Side-chain swaps in a minibinder against a DEAD/DEAH box helicase

The target was this sequence from a DEAD/DEAH box helicase: LKGLIFVSRKKEAQALAQKLNDKGIPTQALTGSDSQKQRNEVIQQLKDGRLNYIITVDLFNEGIDIPCINQVVMLRNTQSSIIFIQQLGRGLRKF

The starting binder had 77 residues: SMKEKMARAIRLLQKLARKLPAYLIVLLIVKDKNGKVEDLELRGYPQSPEAAKDEELRAIAEAEIAETKAEIERVFQ

Modelled complex:
């Protein structure tokens, strides 16, 4: 079970990650202040199954490999989130 | 609390994803300015050509997604 969670604010990402970890769901928040090296390490942990979720504020700006993911959660109040989901559906239909 | 409700919703999403390993599961939650959930979408997309062509699997997936969406909606009531 590997997923991405998109939220609007850094504090929200950190708080939700803490709550999920407290519930036994291995989760890590990534923000714009994290180095590329830290981001790559966290992405590898997701790919290896050591994390179930990565929580991030940045939509569409992360170089995260979508094929390893089977869940996406969007916790944003923006039209761009709806457009992203529609484009994701179109991309998957190429199968 | 909102964080507790989100954790419960994530557990329901995990349960659904285990039932549908050939699907990408997408949950969209729209919150108002007070943090109250205003809208919720749950969608599933087949992740392989085999899953996409399987009409019986699609019918099962649609039913499971609808049931899970209702469960998540109740979490945020």
């Amino acid at each position: 079970l590997k997923g991405l969670i998109f939220v609007s604010r850094k504090k929200e990402a950190q708080a939700l990650a803490q709550k999920l970890n407290d519930k036994g769901i291995p989760t890590q928040a990534l923000t714009g202040s994290d180095s590329q090296k830290q981001r790559n390490e966290v992405i590898q942990q997701l790919k290896d199954g050591r994390l179930n979720y990565i929580i991030t504020v940045d939509l569409f700006n992360e170089g995260i490999d979508i094929p390893c993911i089977n869940q996406v959660v969007m916790l944003r109040n923006t039209q761009s989130s709806i457009i992203f989901i529609q484009q994701l559906g179109r991309g998957l239909r190429k199968f | 609390s909102m964080k507790e409700k989100m954790a419960r919703a994530i557990r329901l999403l995990q349960k659904l994803a285990r039932k549908l390993p050939a699907y990408l599961i997408v949950l969209l939650i729209v919150k108002d300015k007070n943090g109250k959930v205003e809208d919720l979408e749950l969608r599933g997309y087949p992740q392989s050509p085999e899953a996409a062509k399987d009409e019986e699997l699609r019918a099962i997936a649609e039913a499971e997604i609808a049931e899970t969406k209702a469960e998540i909606e109740r979490v945020f009531q």

The site centred on a target strand, which paired with the binder's first strand through backbone hydrogen bonds at target N70, V72 and M74. On one side, the binder's first helix lay against target A15, K19, L20 and Y53. On the other, its strands reached target I85, G89 and L92.

All structures and effects here were computed, not measured. Each mutant was made from the best design so far, the reference, and compared with it. Swaps always refer to binder residues.

The first mutant was R11V+L28Y. Binder R11 had hydrogen-bonded to the backbone of target K23 and touched target I25, while L28 lay against target M74 and I85. Predicted binding was about level with the start, which remained the reference. Valine lost the hydrogen bond and tyrosine kept leucine's partners, suggesting that the bond was dispensable.

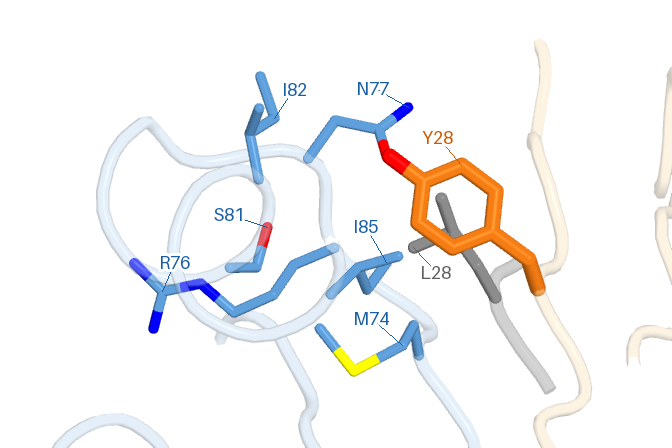
L28Y near target M74 and I85, with the old side chain gray, the new one orange and target residues blue. Here and below, any dashes link polar atoms that lie close in one sampled model; a bond that most other predictions lack is treated as absent in the text.

In E4D+Q47K, binder E4 had formed salt bridges with target K19 and K23, and Q47 had hydrogen-bonded to the backbone of target I69. Modelled binding improved, and this became the reference. The shorter D4 kept the K19 bridge, and K47 rested on target L92. Lysine's long aliphatic stem may have suited that leucine, but neither swap was tested alone.

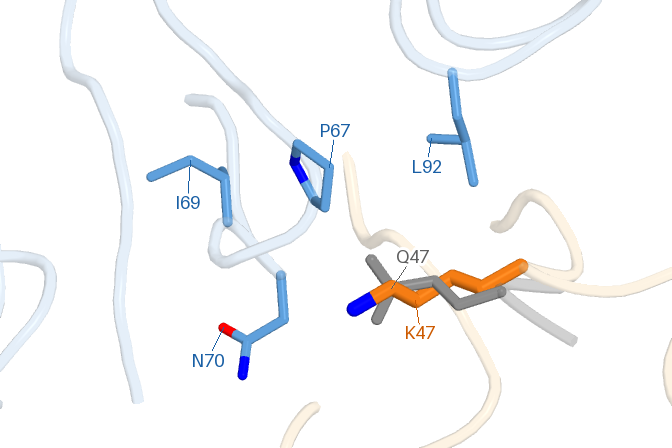
Q47K beside target P67, I69 and L92.

L24Y+K47L changed a leucine nestled among target I69, N70, Q71 and L88, and the lysine on target L92. The predicted consequence for the complex was a loss. Y24 shifted to target N70, V72 and L92, while L47 only grazed target F95. The ring may have fitted leucine's niche poorly, or the lysine may have been missed.

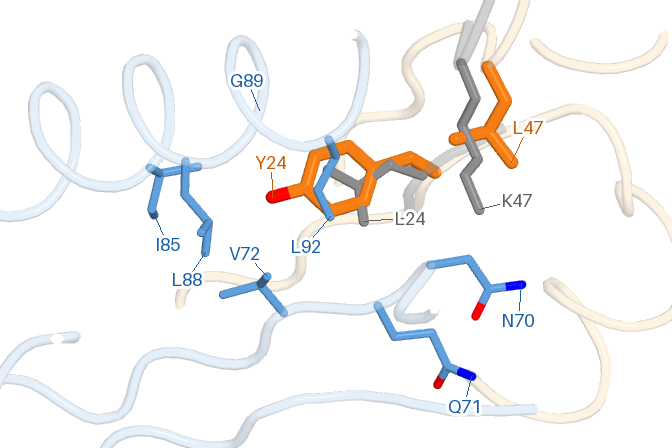
L24Y+K47L with target N70, V72, L88 and L92.

R11L+Q14T replaced the arginine bonded to target K23 and a glutamine lying against target L1 and Y53. Introduced into the reference, the pair produced a large loss in computed binding. L11 kept only packing contacts, T14 hydrogen-bonded to target Y53, and binder R18 left target L1. The helix may have settled less favorably despite the new bond.

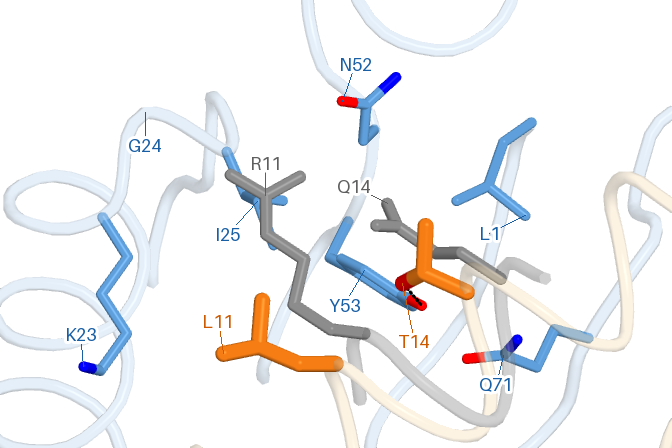
R11L+Q14T with target L1, K23, I25 and Y53.

In K3Y+Q14P, binder K3 had touched target A15 and K19, and Q14 target L1 and Y53. Predicted binding was roughly flat, so the reference stood. Y3 lay along target E12, A15 and L16, hydrogen-bonding to E12, while P14 lost target Y53. Proline tends to disrupt helices, so a cost there could have cancelled a benefit from the ring.

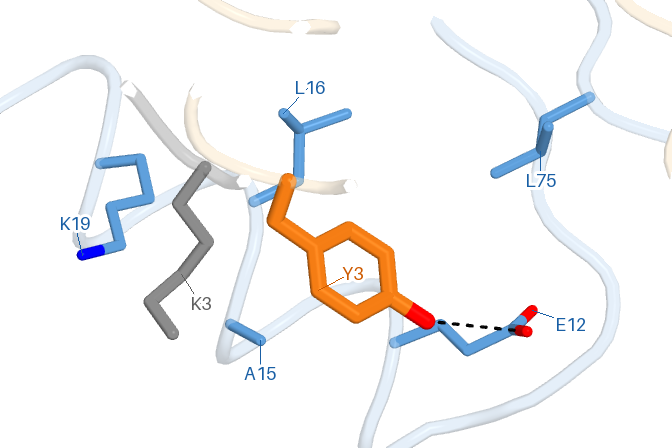
K3Y beside target E12, A15, L16 and K19.

M6K+A17M altered the helix residues touching target L75 and Q71, respectively. Modelled binding worsened sharply, and the binder could not be placed reliably. With no contacts to read, I can only suspect the charge beside a leucine, crowding where alanine had been, or both.

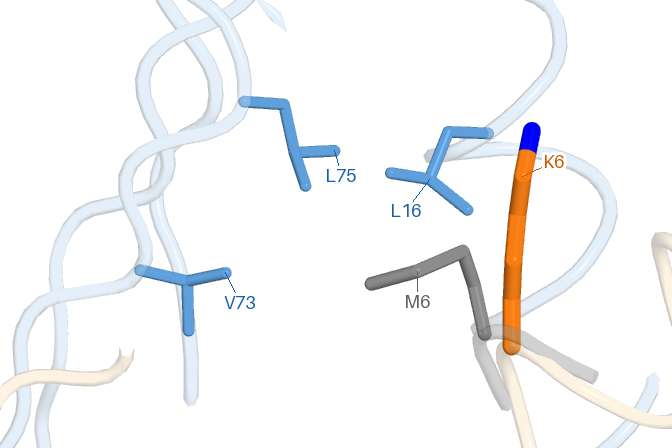
M6K, overlaid on the reference pose, near target L16, V73 and L75.

R11M+L27Y replaced the arginine at target K23 and a strand leucine resting on target V73. The result was a large predicted loss. Y27 preserved the strand pairing and the V73 contact, while M11 touched target K23 without a hydrogen bond. Binder K3 and A17 lost contacts too, so the larger ring may have nudged the helix.

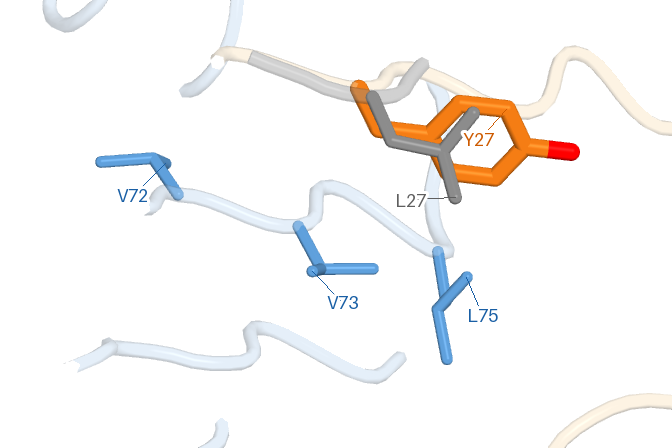
L27Y with target V72, V73 and L75.

In I29Y+Y45V, binder I29 had touched target L75 and made backbone hydrogen bonds to M74 and N77, while Y45 covered target G89. Together the swaps greatly reduced computed binding. Y29 lost the N77 bond, and V45 met target L92 instead of G89. A glycine leaves a hollow on a helix, which valine was perhaps too short to fill, though either swap could have been responsible.

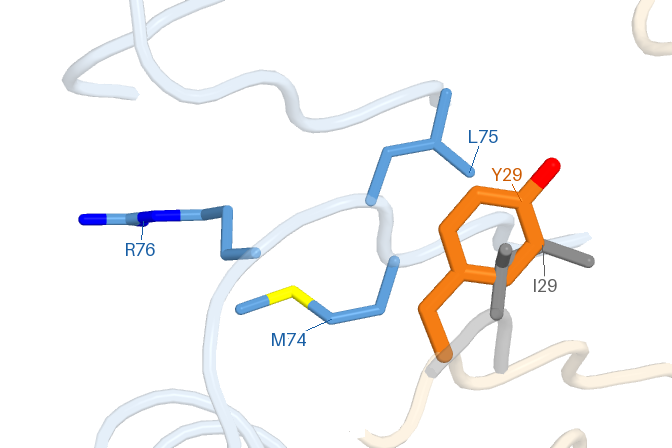
I29Y beside target M74, L75 and R76.

L13T+R18A shortened the side chains lying on target Q71 and L1, respectively. Predicted binding was far down on the reference. T13 still reached Q71, but A18 scarcely met L1, and binder K3, R11 and A17 each lost an interaction. Such scattered changes suggested that the whole helix had shifted.

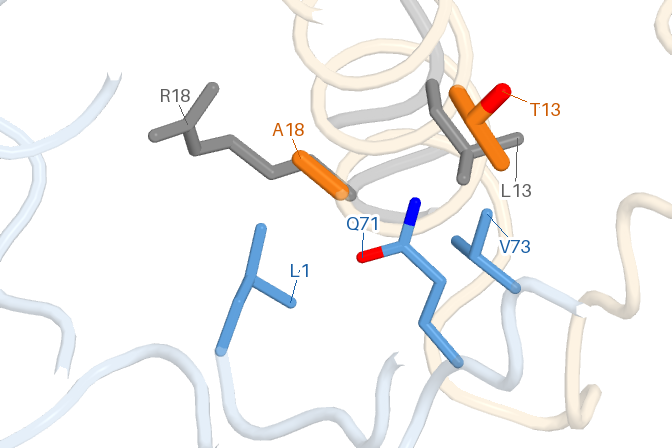
L13T+R18A with target L1, Q71 and V73.

L13G+L24F changed two leucines that touched target Q71, the second also meeting I69, N70 and L88. Modelled binding worsened greatly, and no dependable arrangement of the complex emerged. Glycine could have loosened the helix, and phenylalanine could have crowded its niche.

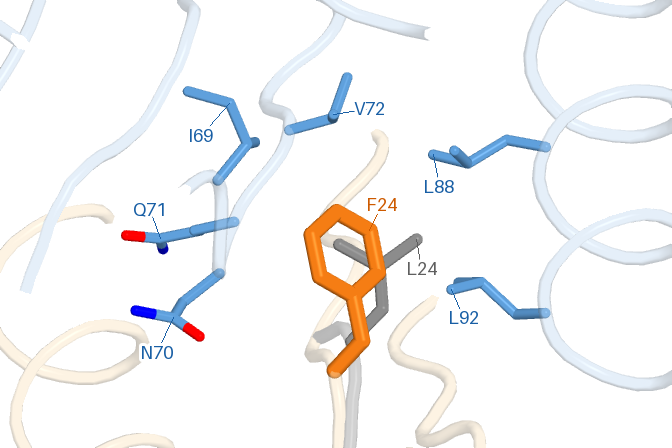
L24F among target I69, N70, Q71 and L88.

In L13E+V26I, binder L13 had rested on target Q71, and V26 on target V72 and I85. The prediction was a large loss, again without a trustworthy pose. I suspected the charge at position 13 more than the extra carbon at 26, although this pair could not separate them.

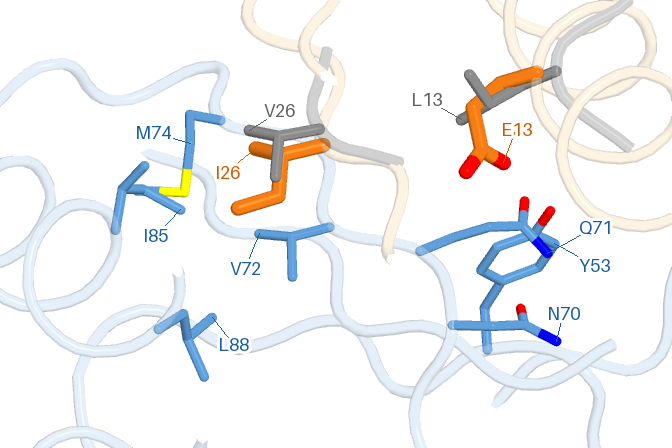
L13E+V26I, overlaid on the reference pose, near target Q71, V72 and I85.

I25L changed a binder residue whose backbone paired with target N70 and V72. On its own it produced a gain in predicted binding and was carried forward. Those bonds persisted, while farther along, binder I29 and K31 paired with the backbone of target R76, and K31 touched target L75. Moving the side-chain branch away from the backbone may have let the strand pair over a longer stretch.

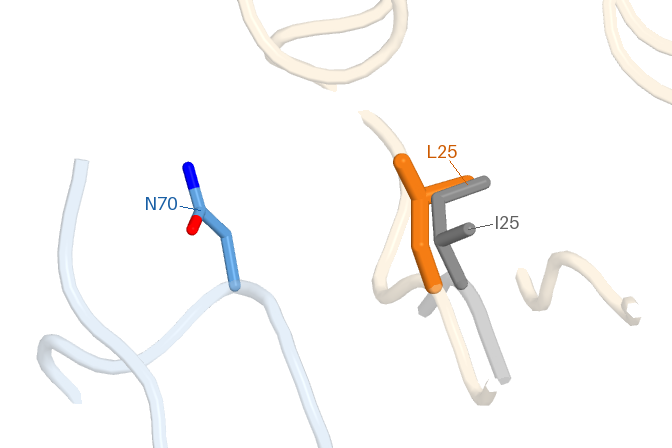
I25L beside target N70.

In K3Y+L28D, the lysine had touched target A15 and K19, and the leucine target M74 and I85. Computed binding went up, making this the reference. Y3 spread across target E12, A15, L16 and K19. D28 kept I85 and formed a salt bridge with target R76, which binder V30 now touched as well. Broader helix coverage and complementary charge were both plausible contributors.

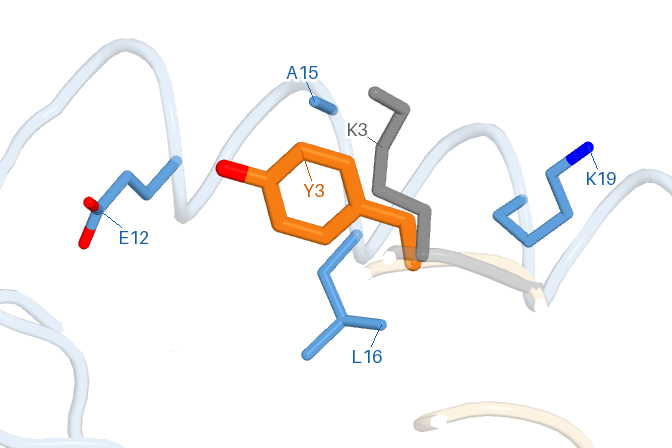
K3Y with target E12, A15, L16 and K19.

D4Y+Q14K replaced the aspartate bridging to target K19 and the glutamine on target L1 and Y53. Predicted binding worsened severely. The binder adopted a different pose, with Y4 finding no consistent partner and K14 against target F6 and M74. The lost salt bridge may have helped to position the helix, though the added lysine could also have displaced it.

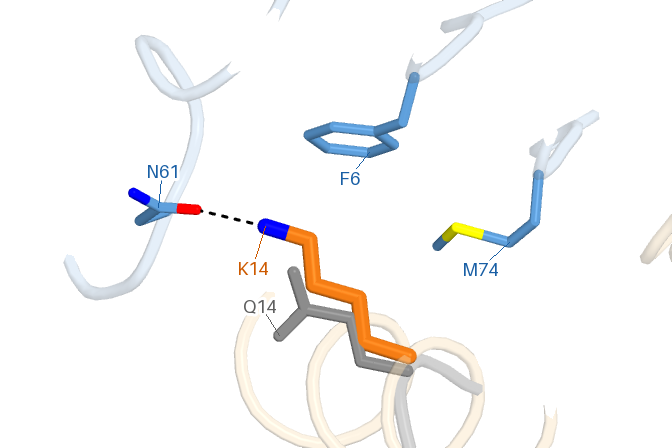
Q14K near target F6, N61 and M74, with the reference binder overlaid on the new pose.

In Q14V+K31Y, binder Q14 had touched target L1 and Y53, while K31 formed a salt bridge with target E12 and met L75 and R76. The consequence was a large loss in modelled binding. V14 kept the same neighbours, Y31 traded the bridge for a hydrogen bond, and binder Y3 and M6 slipped off target L16. Losing the charge pair and disturbing the helix could both have mattered.

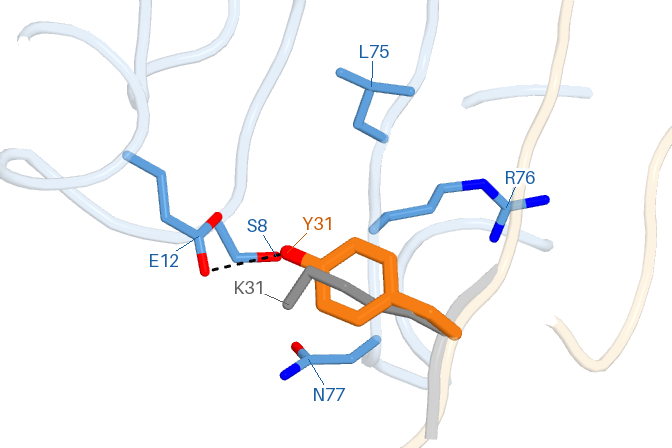
K31Y among target E12, L75, R76 and N77.

V26I, now alone, enlarged a valine resting on target V72. It produced essentially no change in predicted binding and was not kept. Isoleucine made the same contact, which pointed to L13E as the likelier cause of the earlier loss, although the reference had since changed.

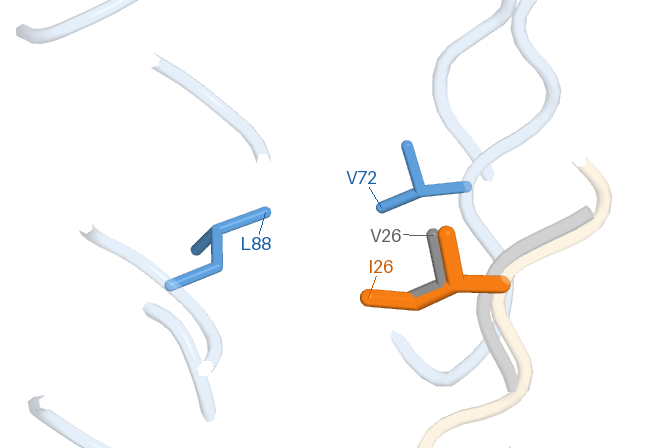
V26I beside target V72 and L88.

D28G+P46I replaced the aspartate bridging to target R76 and a proline that just brushed target L92 and F95. Computed binding was down against the reference. G28 only skimmed target M74, I46 had no stable partner, and binder V30 lost target R76. Weaker engagement of that arginine was a likely cause, though the proline swap may have contributed.

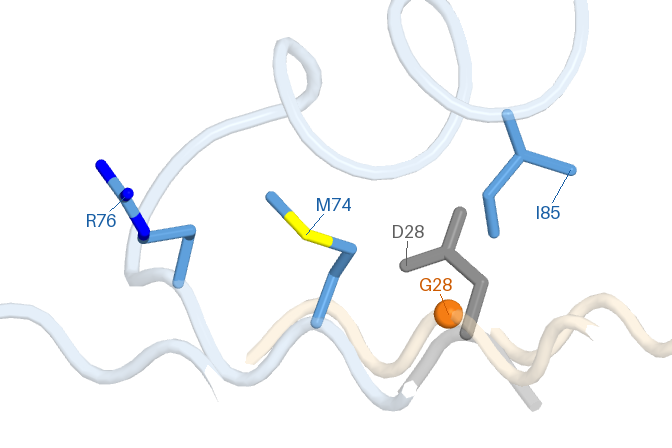
D28G with target M74, R76 and I85.

Y3R replaced the ring covering target E12, A15, L16 and K19. Predicted binding worsened greatly. The pose changed, and R3 lay against target G63, I64 and D65, hydrogen-bonding to the G63 backbone. Since lysine here had supported the original pose, positive charge alone seemed an incomplete explanation. This design may have depended on the ring's packing, or arginine may have favored the other site.

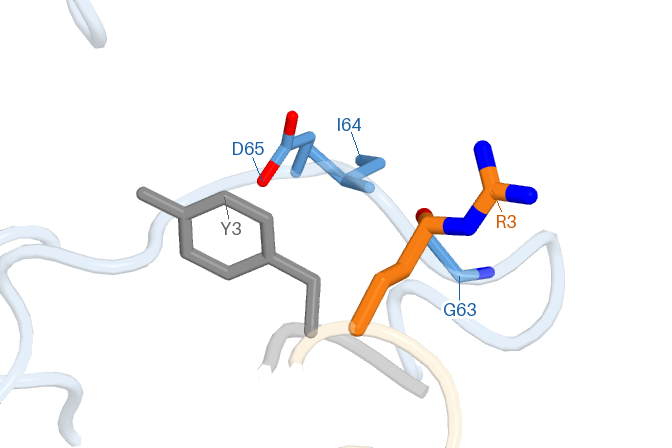
Y3R near target G63, I64 and D65, with the reference binder overlaid on the new pose.

The best design carried K3Y+E4D+I25L+L28D+Q47K. Its interface was modelled with confidence, and it was predicted to bind far better than the start.

Its sequence was: SMYDKMARAIRLLQKLARKLPAYLLVLDIVKDKNGKVEDLELRGYPKSPEAAKDEELRAIAEAEIAETKAEIERVFQ

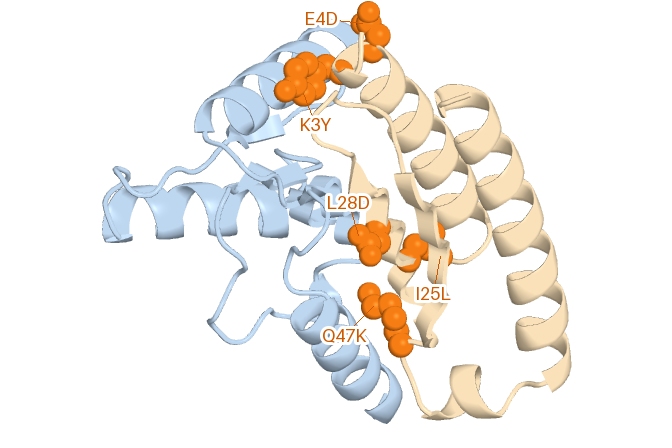
The final complex, with the target pale blue, the binder pale orange and side chains that differ from the start as orange spheres.

Taken together, the predictions favored a binder strand paired with the target backbone from N70 to R76. Leucine at binder position 25 was the only improvement traced to a single swap. Around it, the best design kept aliphatic side chains at 24, 26, 27 and 29, with valine or isoleucine acceptable at 26, while binder Y45 covered target G89 and L92 and binder K47 hydrogen-bonded to the target backbone at P67 and I69.

They also favored matched charges, with binder D4 opposite target K19, D28 opposite target R76 and K31 opposite target E12. On the binder helix, the preferred combination was tyrosine at 3, nonpolar M6, I10 and L13, glutamine at 14 and a small residue at 17.

The clearest thing to avoid was arginine at binder position 3. The predictions also argued against glycine or polar residues at 13, lysine at 6, and aromatic rings at 4, 24, 27, 29 or 31, although each of those was tested only alongside another swap.